# Designing a minibinder against a methyltransferase-related protein

The binder covers a largely helical surface, flanked by loops, on a methylated-DNA-protein-cysteine methyltransferase related protein from Pseudomonas panipatensis. Leucines and alanines lie among charged and polar side chains there.

Target sequence: MCQRPSPSAPSAPDRQSQQMRREAIYLALSQVPQGFVVSYGELAALAGLGRAARLVGRILGQLPEDSRLPWHRVIAAGGRISLPLGSPSGDEQRARLRAEGVRIHNDRVDIRRHGWLSNQLS

Starting binder, 92 residues: MSLSDAEKRRLKRKTKEIMERYAKSKGAQVDYYLGKNMFLFNVETKNGVLMVYYAEEIPPPYTPDGKKPKSVEVRSEKDIDEFLEKLERIAR

The two are predicted to dock like this:
């Protein structure tokens, strides 16, 4: 009785491409200045990945322990904070944003004031 | 051109030590990522942001207005010295 072969793991170039995408996100994330926010979709665009908001969310959920990146500056569209109020990470995000002077009203960031890519100086 | 794995590890370790010392002595916020083929440290000062980094196959640092951020790419210890010089100037 012959066994059917299992699908093999991705090749080395595919793993390098996935790592390159993660690192492009990390580099773009590091650029978001204190007091400002970007959406998941905006971060994907900054990283050169096009429309990839879900990929960004997954990657940010997998940040390495030996990093300190401003993940708290990434929010959902419209200024919504996707991490639940009352959860450890959600409370940390809100506390860090407030410490940076970011206004949060009715659990939404004021994106007219704090949106990095949409905030144009008058 | 990629650095050897040993050179990358050495430069990453030295840059990390310098940035940890800086963060402690100045009370400064330093963001960082420490990967095998990329590392970065991003320092926000009152006079701007300075990045020190090494990256393979990753585009140069980007800003939304198209201006190149102040940064130093590390490929030797001489580049770390250049970074320290710039950091002292903008952190004043």
């Amino acid at each position: 009785m012959c066994q059917r072969p299992s699908p093999s793991a991705p090749s080395a170039p595919d793993r390098q491409s996935q790592q390159m995408r993660r690192e492009a996100i990390y580099l773009a994330l590091s650029q978001v200045p204190q007091g400002f926010v970007v959406s998941y979709g905006e971060l994907a665009a900054l990283a050169g990945l096009g429309r990839a908001a879900r990929l960004v969310g997954r990657i940010l959920g997998q940040l390495p322990e030996d990093s300190r990146l401003p993940w708290h500056r990434v929010i959902a569209a419209g200024g919504r904070i996707s991490l639940p109020l009352g959860s450890p990470s959600g409370d940390e995000q809100r506390a860090r944003l407030r410490a940076e002077g970011v206004r949060i009203h009715n659990d939404r960031v004021d994106i007219r004031r704090h949106g990095w890519l949409s905030n144009q100086l008058s | 051109m990629s650095l050897s794995d040993a050179e990358k590890r050495r430069l990453k370790r030295k840059t990390k030590e310098i940035m940890e010392r800086y963060a402690k002595s100045k009370g400064a916020q330093v963001d960082y990522y420490l990967g095998k083929n990329m590392f970065l440290f991003n320092v926000e000062t009152k006079n701007g942001v300075l990045m020190v980094y090494y990256a393979e196959e990753i585009p140069p640092p980007y800003t939304p207005d198209g201006k190149k951020p102040k940064s130093v790419e590390v490929r030797s210890e001489k580049d770390i010295d250049e970074f320290l010089e710039k950091l002292e100037r903008i952190a004043r």

Three binder strands lie across target E23, Y26, L27 and S30 and the stretch from P64 to R73, while a binder loop reaches target A24, W116 and L117. All structures are modelled, and every statement about binding is a prediction computed from them, not a measurement. Each mutant is made from, and compared with, the best design so far, called the incumbent.

## Q29->R

Q29->R leaves predicted affinity about the same, and the starting design remains the incumbent. In its loop, binder Q29 only grazes target R68, and arginine finds no lasting partner, so little seems to be at stake.

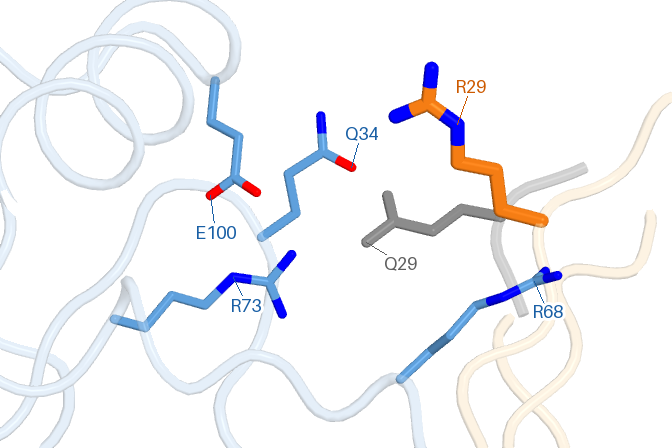
Q29->R near target Q34, R68, R73 and E100, with the old side chain gray, the new one orange and target residues blue. These views use one predicted model apiece and draw its polar contacts as dashes; the text follows the consensus of the predictions, so the two can differ.

## M38->A

M38->A ranks far worse. Binder M38, on the second strand, rests against target E23. The mutant cannot be placed reliably on the target, so it is only an inference that alanine is too short to supply the packing needed here.

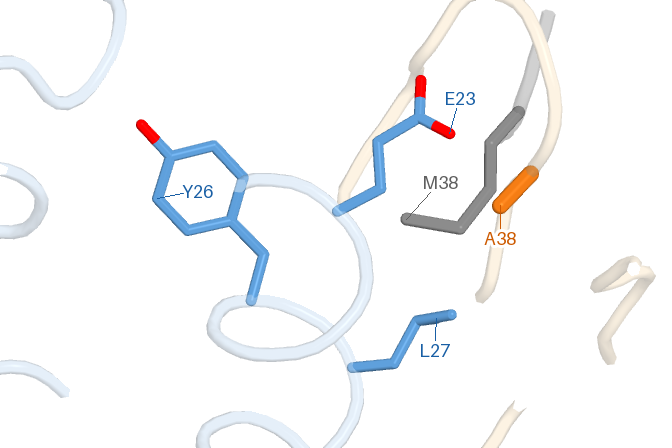
M38->A with target E23, Y26 and L27.

## P61->V

P61->V is expected to enhance affinity and is carried forward. The loop proline only skims target L27 and Q31, whereas valine sits against A24, L27 and A28, a nonpolar patch that plausibly suits its branched side chain. Binder P59 also gains contact with target M20 and A24, and binder Y62 forms a backbone hydrogen bond with target L46.

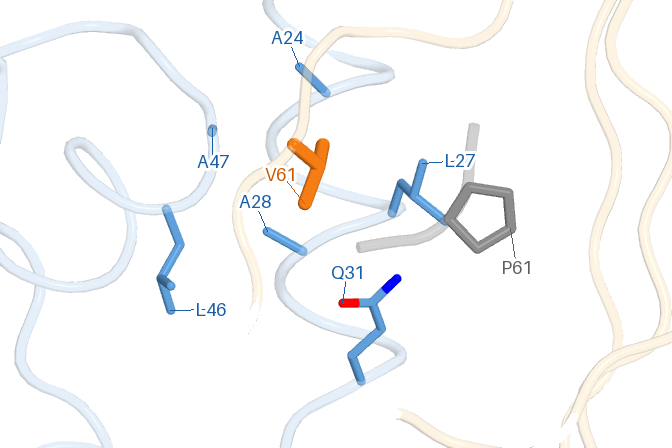
P61->V near target A24, L27 and A28, with the old binder laid onto the new pose.

## Y62->R

The predicted effect of Y62->R is positive, and this mutant becomes the incumbent. The tyrosine's backbone hydrogen bond to target L46 gives way to a glancing contact in this model. These loop contacts do not explain the gain.

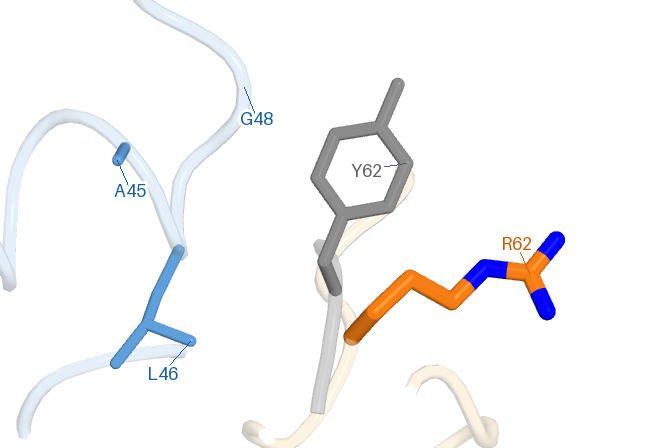
Y62->R beside target A45, L46 and G48.

## D31->W

D31->W ranks about level with the incumbent and is not adopted. On the first strand, aspartate brushes target R68, P70 and R73. Tryptophan lies against target S30, P70 and R73 and hydrogen-bonds to the S30 backbone, yet the added contact brings no predicted benefit.

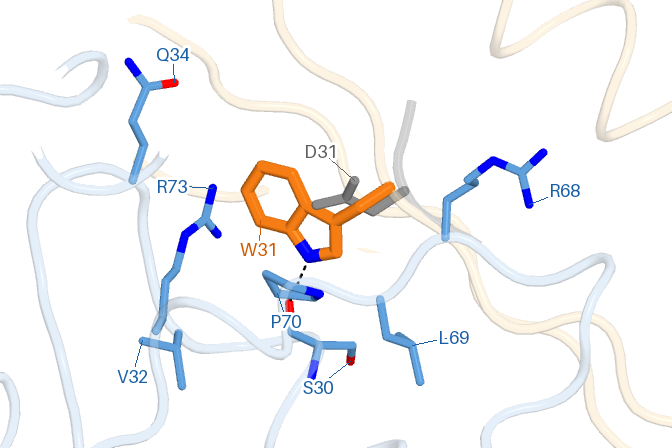
D31->W among target S30, R68, P70 and R73.

## P59->I

With P59->I, the modelled interaction gets much weaker. Binder P59 rests on target E23, A24 and L27, but isoleucine holds no steady contact. The binder shifts, its I58 leaving target L27 and its P64 leaving target L46 and W116. Proline's rigid ring may set the shape of this whole loop.

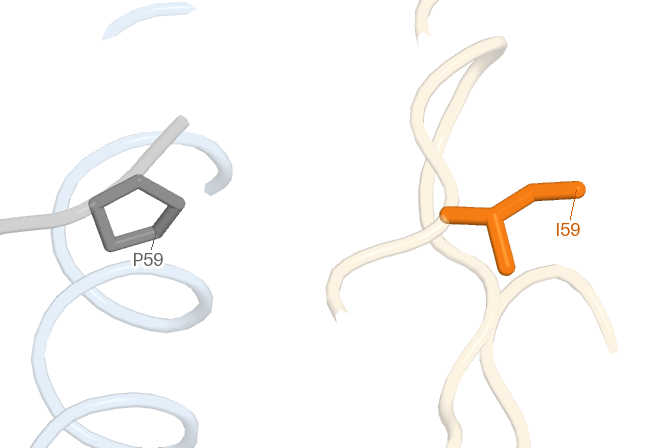
P59->I, with the old binder superimposed on the new pose.

## D31->W + E57->N

Predicted affinity is higher for D31->W + E57->N, and both changes are kept. Where aspartate made light contact, tryptophan now spreads over target R68, L69, P70, H72 and R73, and binder E44 gains a salt bridge to R73. In the loop, binder E57 touched target M20, while asparagine has no stable partner. Since D31->W alone was neutral, E57->N appears to help in this pairing, though its contacts do not show how.

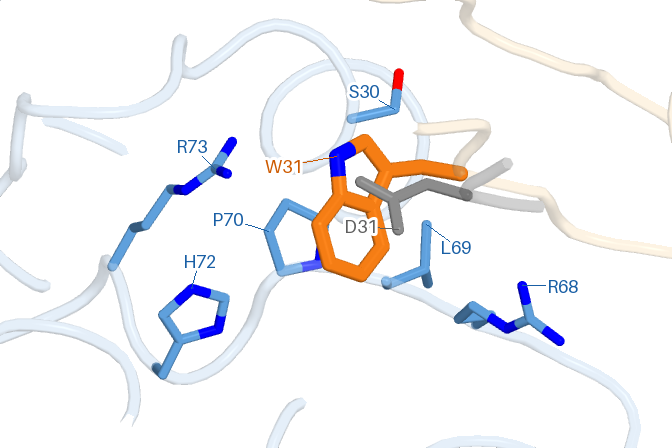
D31->W with target R68, L69, P70, H72 and R73.

## M38->N + P64->V

M38->N + P64->V is expected to reduce affinity sharply. In the incumbent, binder M38 meets target E23, and binder P64 nestles among target L46, W116, L117 and Q120. The mutant has no dependable pose. A shorter, polar strand residue or the loss of the loop proline could each be responsible.

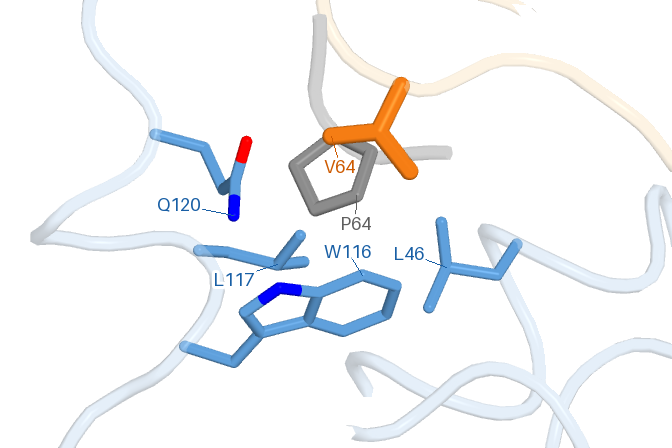
P64->V with target L46, W116, L117 and Q120.

## L34->Y

L34->Y ranks worse. Both side chains make only marginal contact with target D66 from the first strand, so the cost may be indirect. Despite some gains elsewhere, binder I58 and P59 lose target L27, and binder P64 loses target L46.

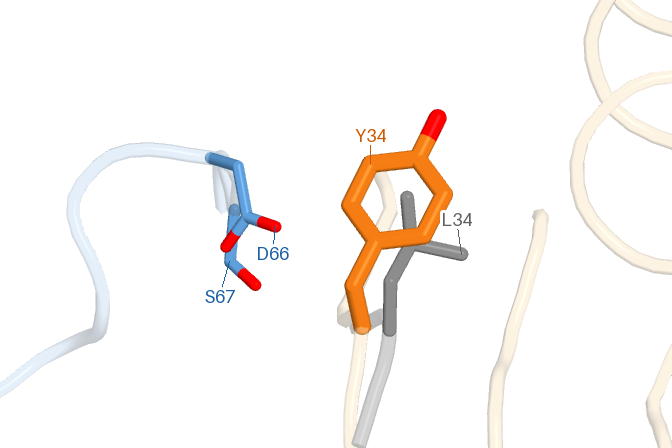
L34->Y beside target D66 and S67.

## L40->A + E44->R

The predicted effect of L40->A + E44->R is strongly negative. On the second strand, alanine hardly reaches target L27, which leucine covered. Arginine trades the salt bridge to target R73 for a hydrogen bond to target Q120. The binder moves, and its W31 leaves target R68, L69 and P70. Lost packing and charge reversal are both plausible causes and cannot be separated here.

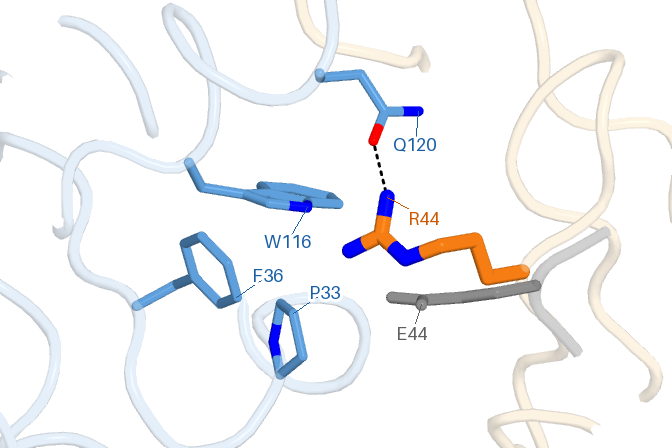
E44->R near target P33, F36, W116 and Q120, with the old binder laid onto the new pose.

## W31->D

Predicted affinity is lower after the reversion W31->D. Of the target patch under the tryptophan, aspartate retains only R68, and binder E44 loses its salt bridge to target R73. Because binder N57 is still present, this mutant shows that tryptophan contributes in that background.

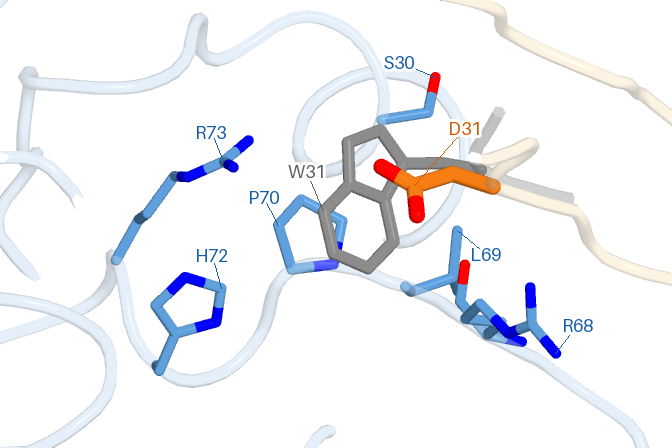
W31->D with target R68, L69, P70, H72 and R73.

## Y33->F

Y33->F makes the modelled interaction far weaker. This first-strand ring still lies against target Y26 and P64, and adds S67 and L69, but without the hydroxyl the hydrogen bonds to target Q19 and E23 disappear. Those bonds probably anchor the strand in a way that nonpolar contact cannot replace.

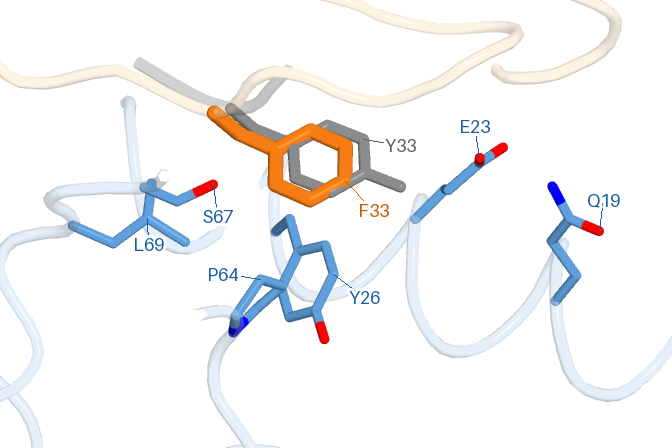
Y33->F among target Q19, E23, Y26 and P64.

## P64->L

P64->L is expected to reduce affinity. Leucine keeps target L117 and Q120 and reaches L121, but gives up L46 and W116. Binder W31 also loses target R68, L69 and H72. The compact proline may seat the loop better than a larger side chain does.

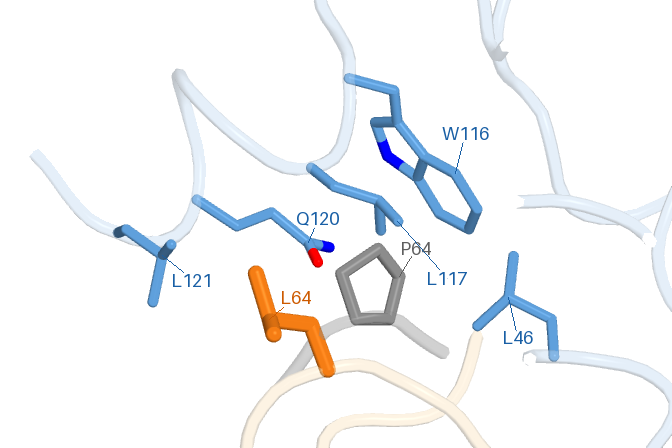
P64->L near target L46, W116, L117, Q120 and L121.

## E44->D

The predicted effect of E44->D is neutral, so the incumbent keeps glutamate. Aspartate preserves the salt bridge to target R73 and hydrogen-bonds to the backbone of target Q34, but sits near the like charge of target E100. Gains and costs may cancel.

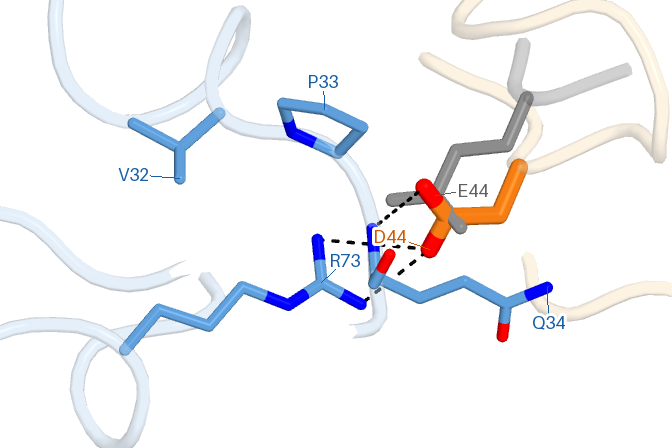
E44->D with target V32, P33, Q34 and R73.

## M51->Y + P64->L

M51->Y + P64->L ranks worse. On the third strand, tyrosine keeps methionine's contact with target L27 and adds S30 and Q31, hydrogen-bonding to S30. Leucine again lacks proline's contact with target L46. As P64->L is unfavorable alone, the tyrosine's own effect remains unclear.

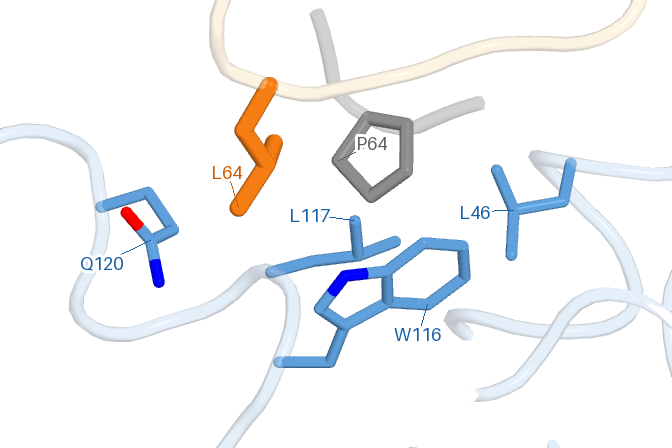
P64->L beside target L46, W116, L117 and Q120.

## P64->M

With P64->M, predicted affinity is lower. Methionine retains target W116, L117 and Q120 but, like leucine, misses L46. Hydrophobicity alone seems insufficient here, which points to proline's shape or its restraint on the backbone.

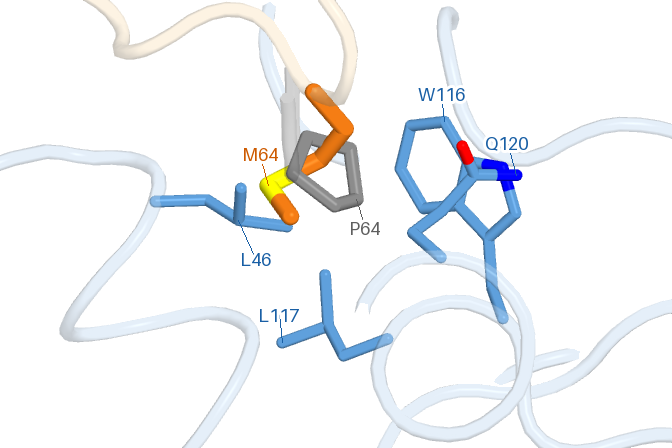
P64->M with target L46, W116, L117 and Q120.

## W31->E

W31->E ranks much worse. Glutamate touches target P70 and forms a salt bridge with R73, but the tryptophan's broad coverage is gone. Binder E44 loses its own bridge to that arginine, and binder Y33 its hydrogen bond to target Q19. The new charge pair may simply displace an existing one.

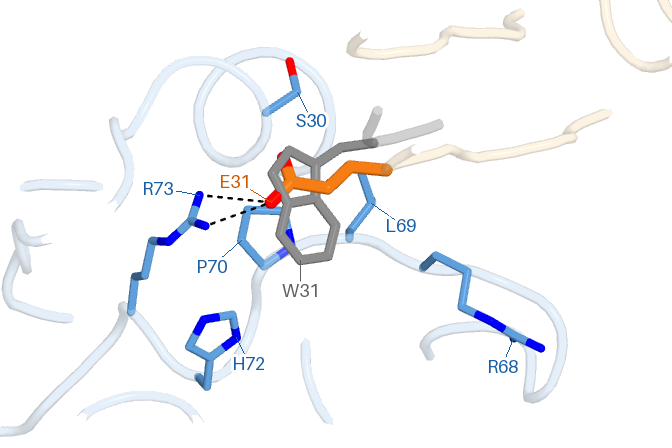
W31->E among target R68, L69, P70, H72 and R73.

## I58->M + R62->Y

The modelled interaction gets weaker with I58->M + R62->Y. Methionine meets target L27 as isoleucine did. Tyrosine lies along target L46, A47 and G48 but lacks the backbone hydrogen bond to L46 that arginine makes in the incumbent, and binder V61 loses target A24 and A28. This agrees with the earlier preference for arginine, although I58->M may share the cost.

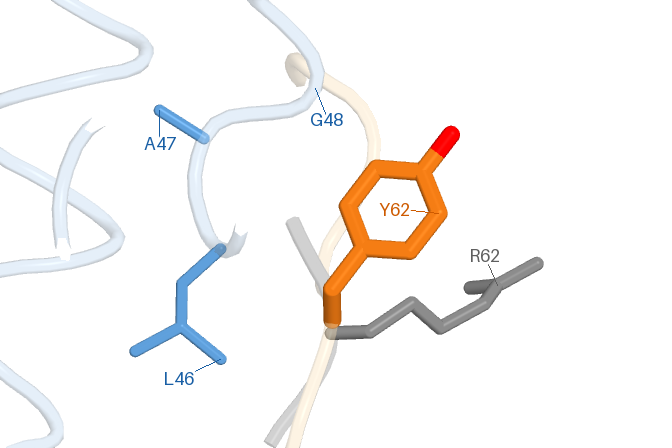
R62->Y beside target L46, A47 and G48.

## The final design and what the target favors

The best design carries D31->W + E57->N + P61->V + Y62->R. It ranks far better than the start, and its interface is predicted with confidence.

Final sequence: MSLSDAEKRRLKRKTKEIMERYAKSKGAQVWYYLGKNMFLFNVETKNGVLMVYYAENIPPVRTPDGKKPKSVEVRSEKDIDEFLEKLERIAR

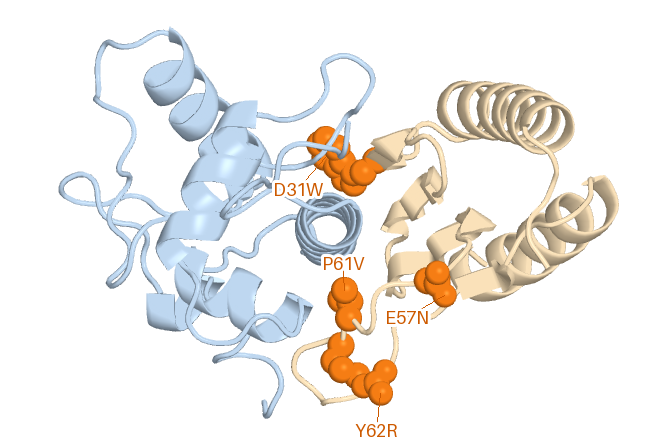
The final complex, with the target pale blue, the binder pale orange and side chains that differ from the start as orange spheres.

On the binder's strands, the predictions favor tyrosine at 33, whose hydroxyl reaches target Q19 and E23, and methionine at 38 against E23. They favor tryptophan at 31 over the target's R68 to R73 stretch, when paired with asparagine at binder position 57. Either acidic residue serves at binder position 44, opposite target R73, while binder L40 and M51 cover target L27.

In the binder's loop, the predictions favor proline at 59 and valine at 61 against the target helix around A24 and L27, arginine over tyrosine at 62, and proline at 64 beside target L46 and W116. They argue against replacing those prolines, shortening M38, removing the Y33 hydroxyl, placing an acid at 31 or tyrosine at 34, and trimming L40 while reversing the charge at 44.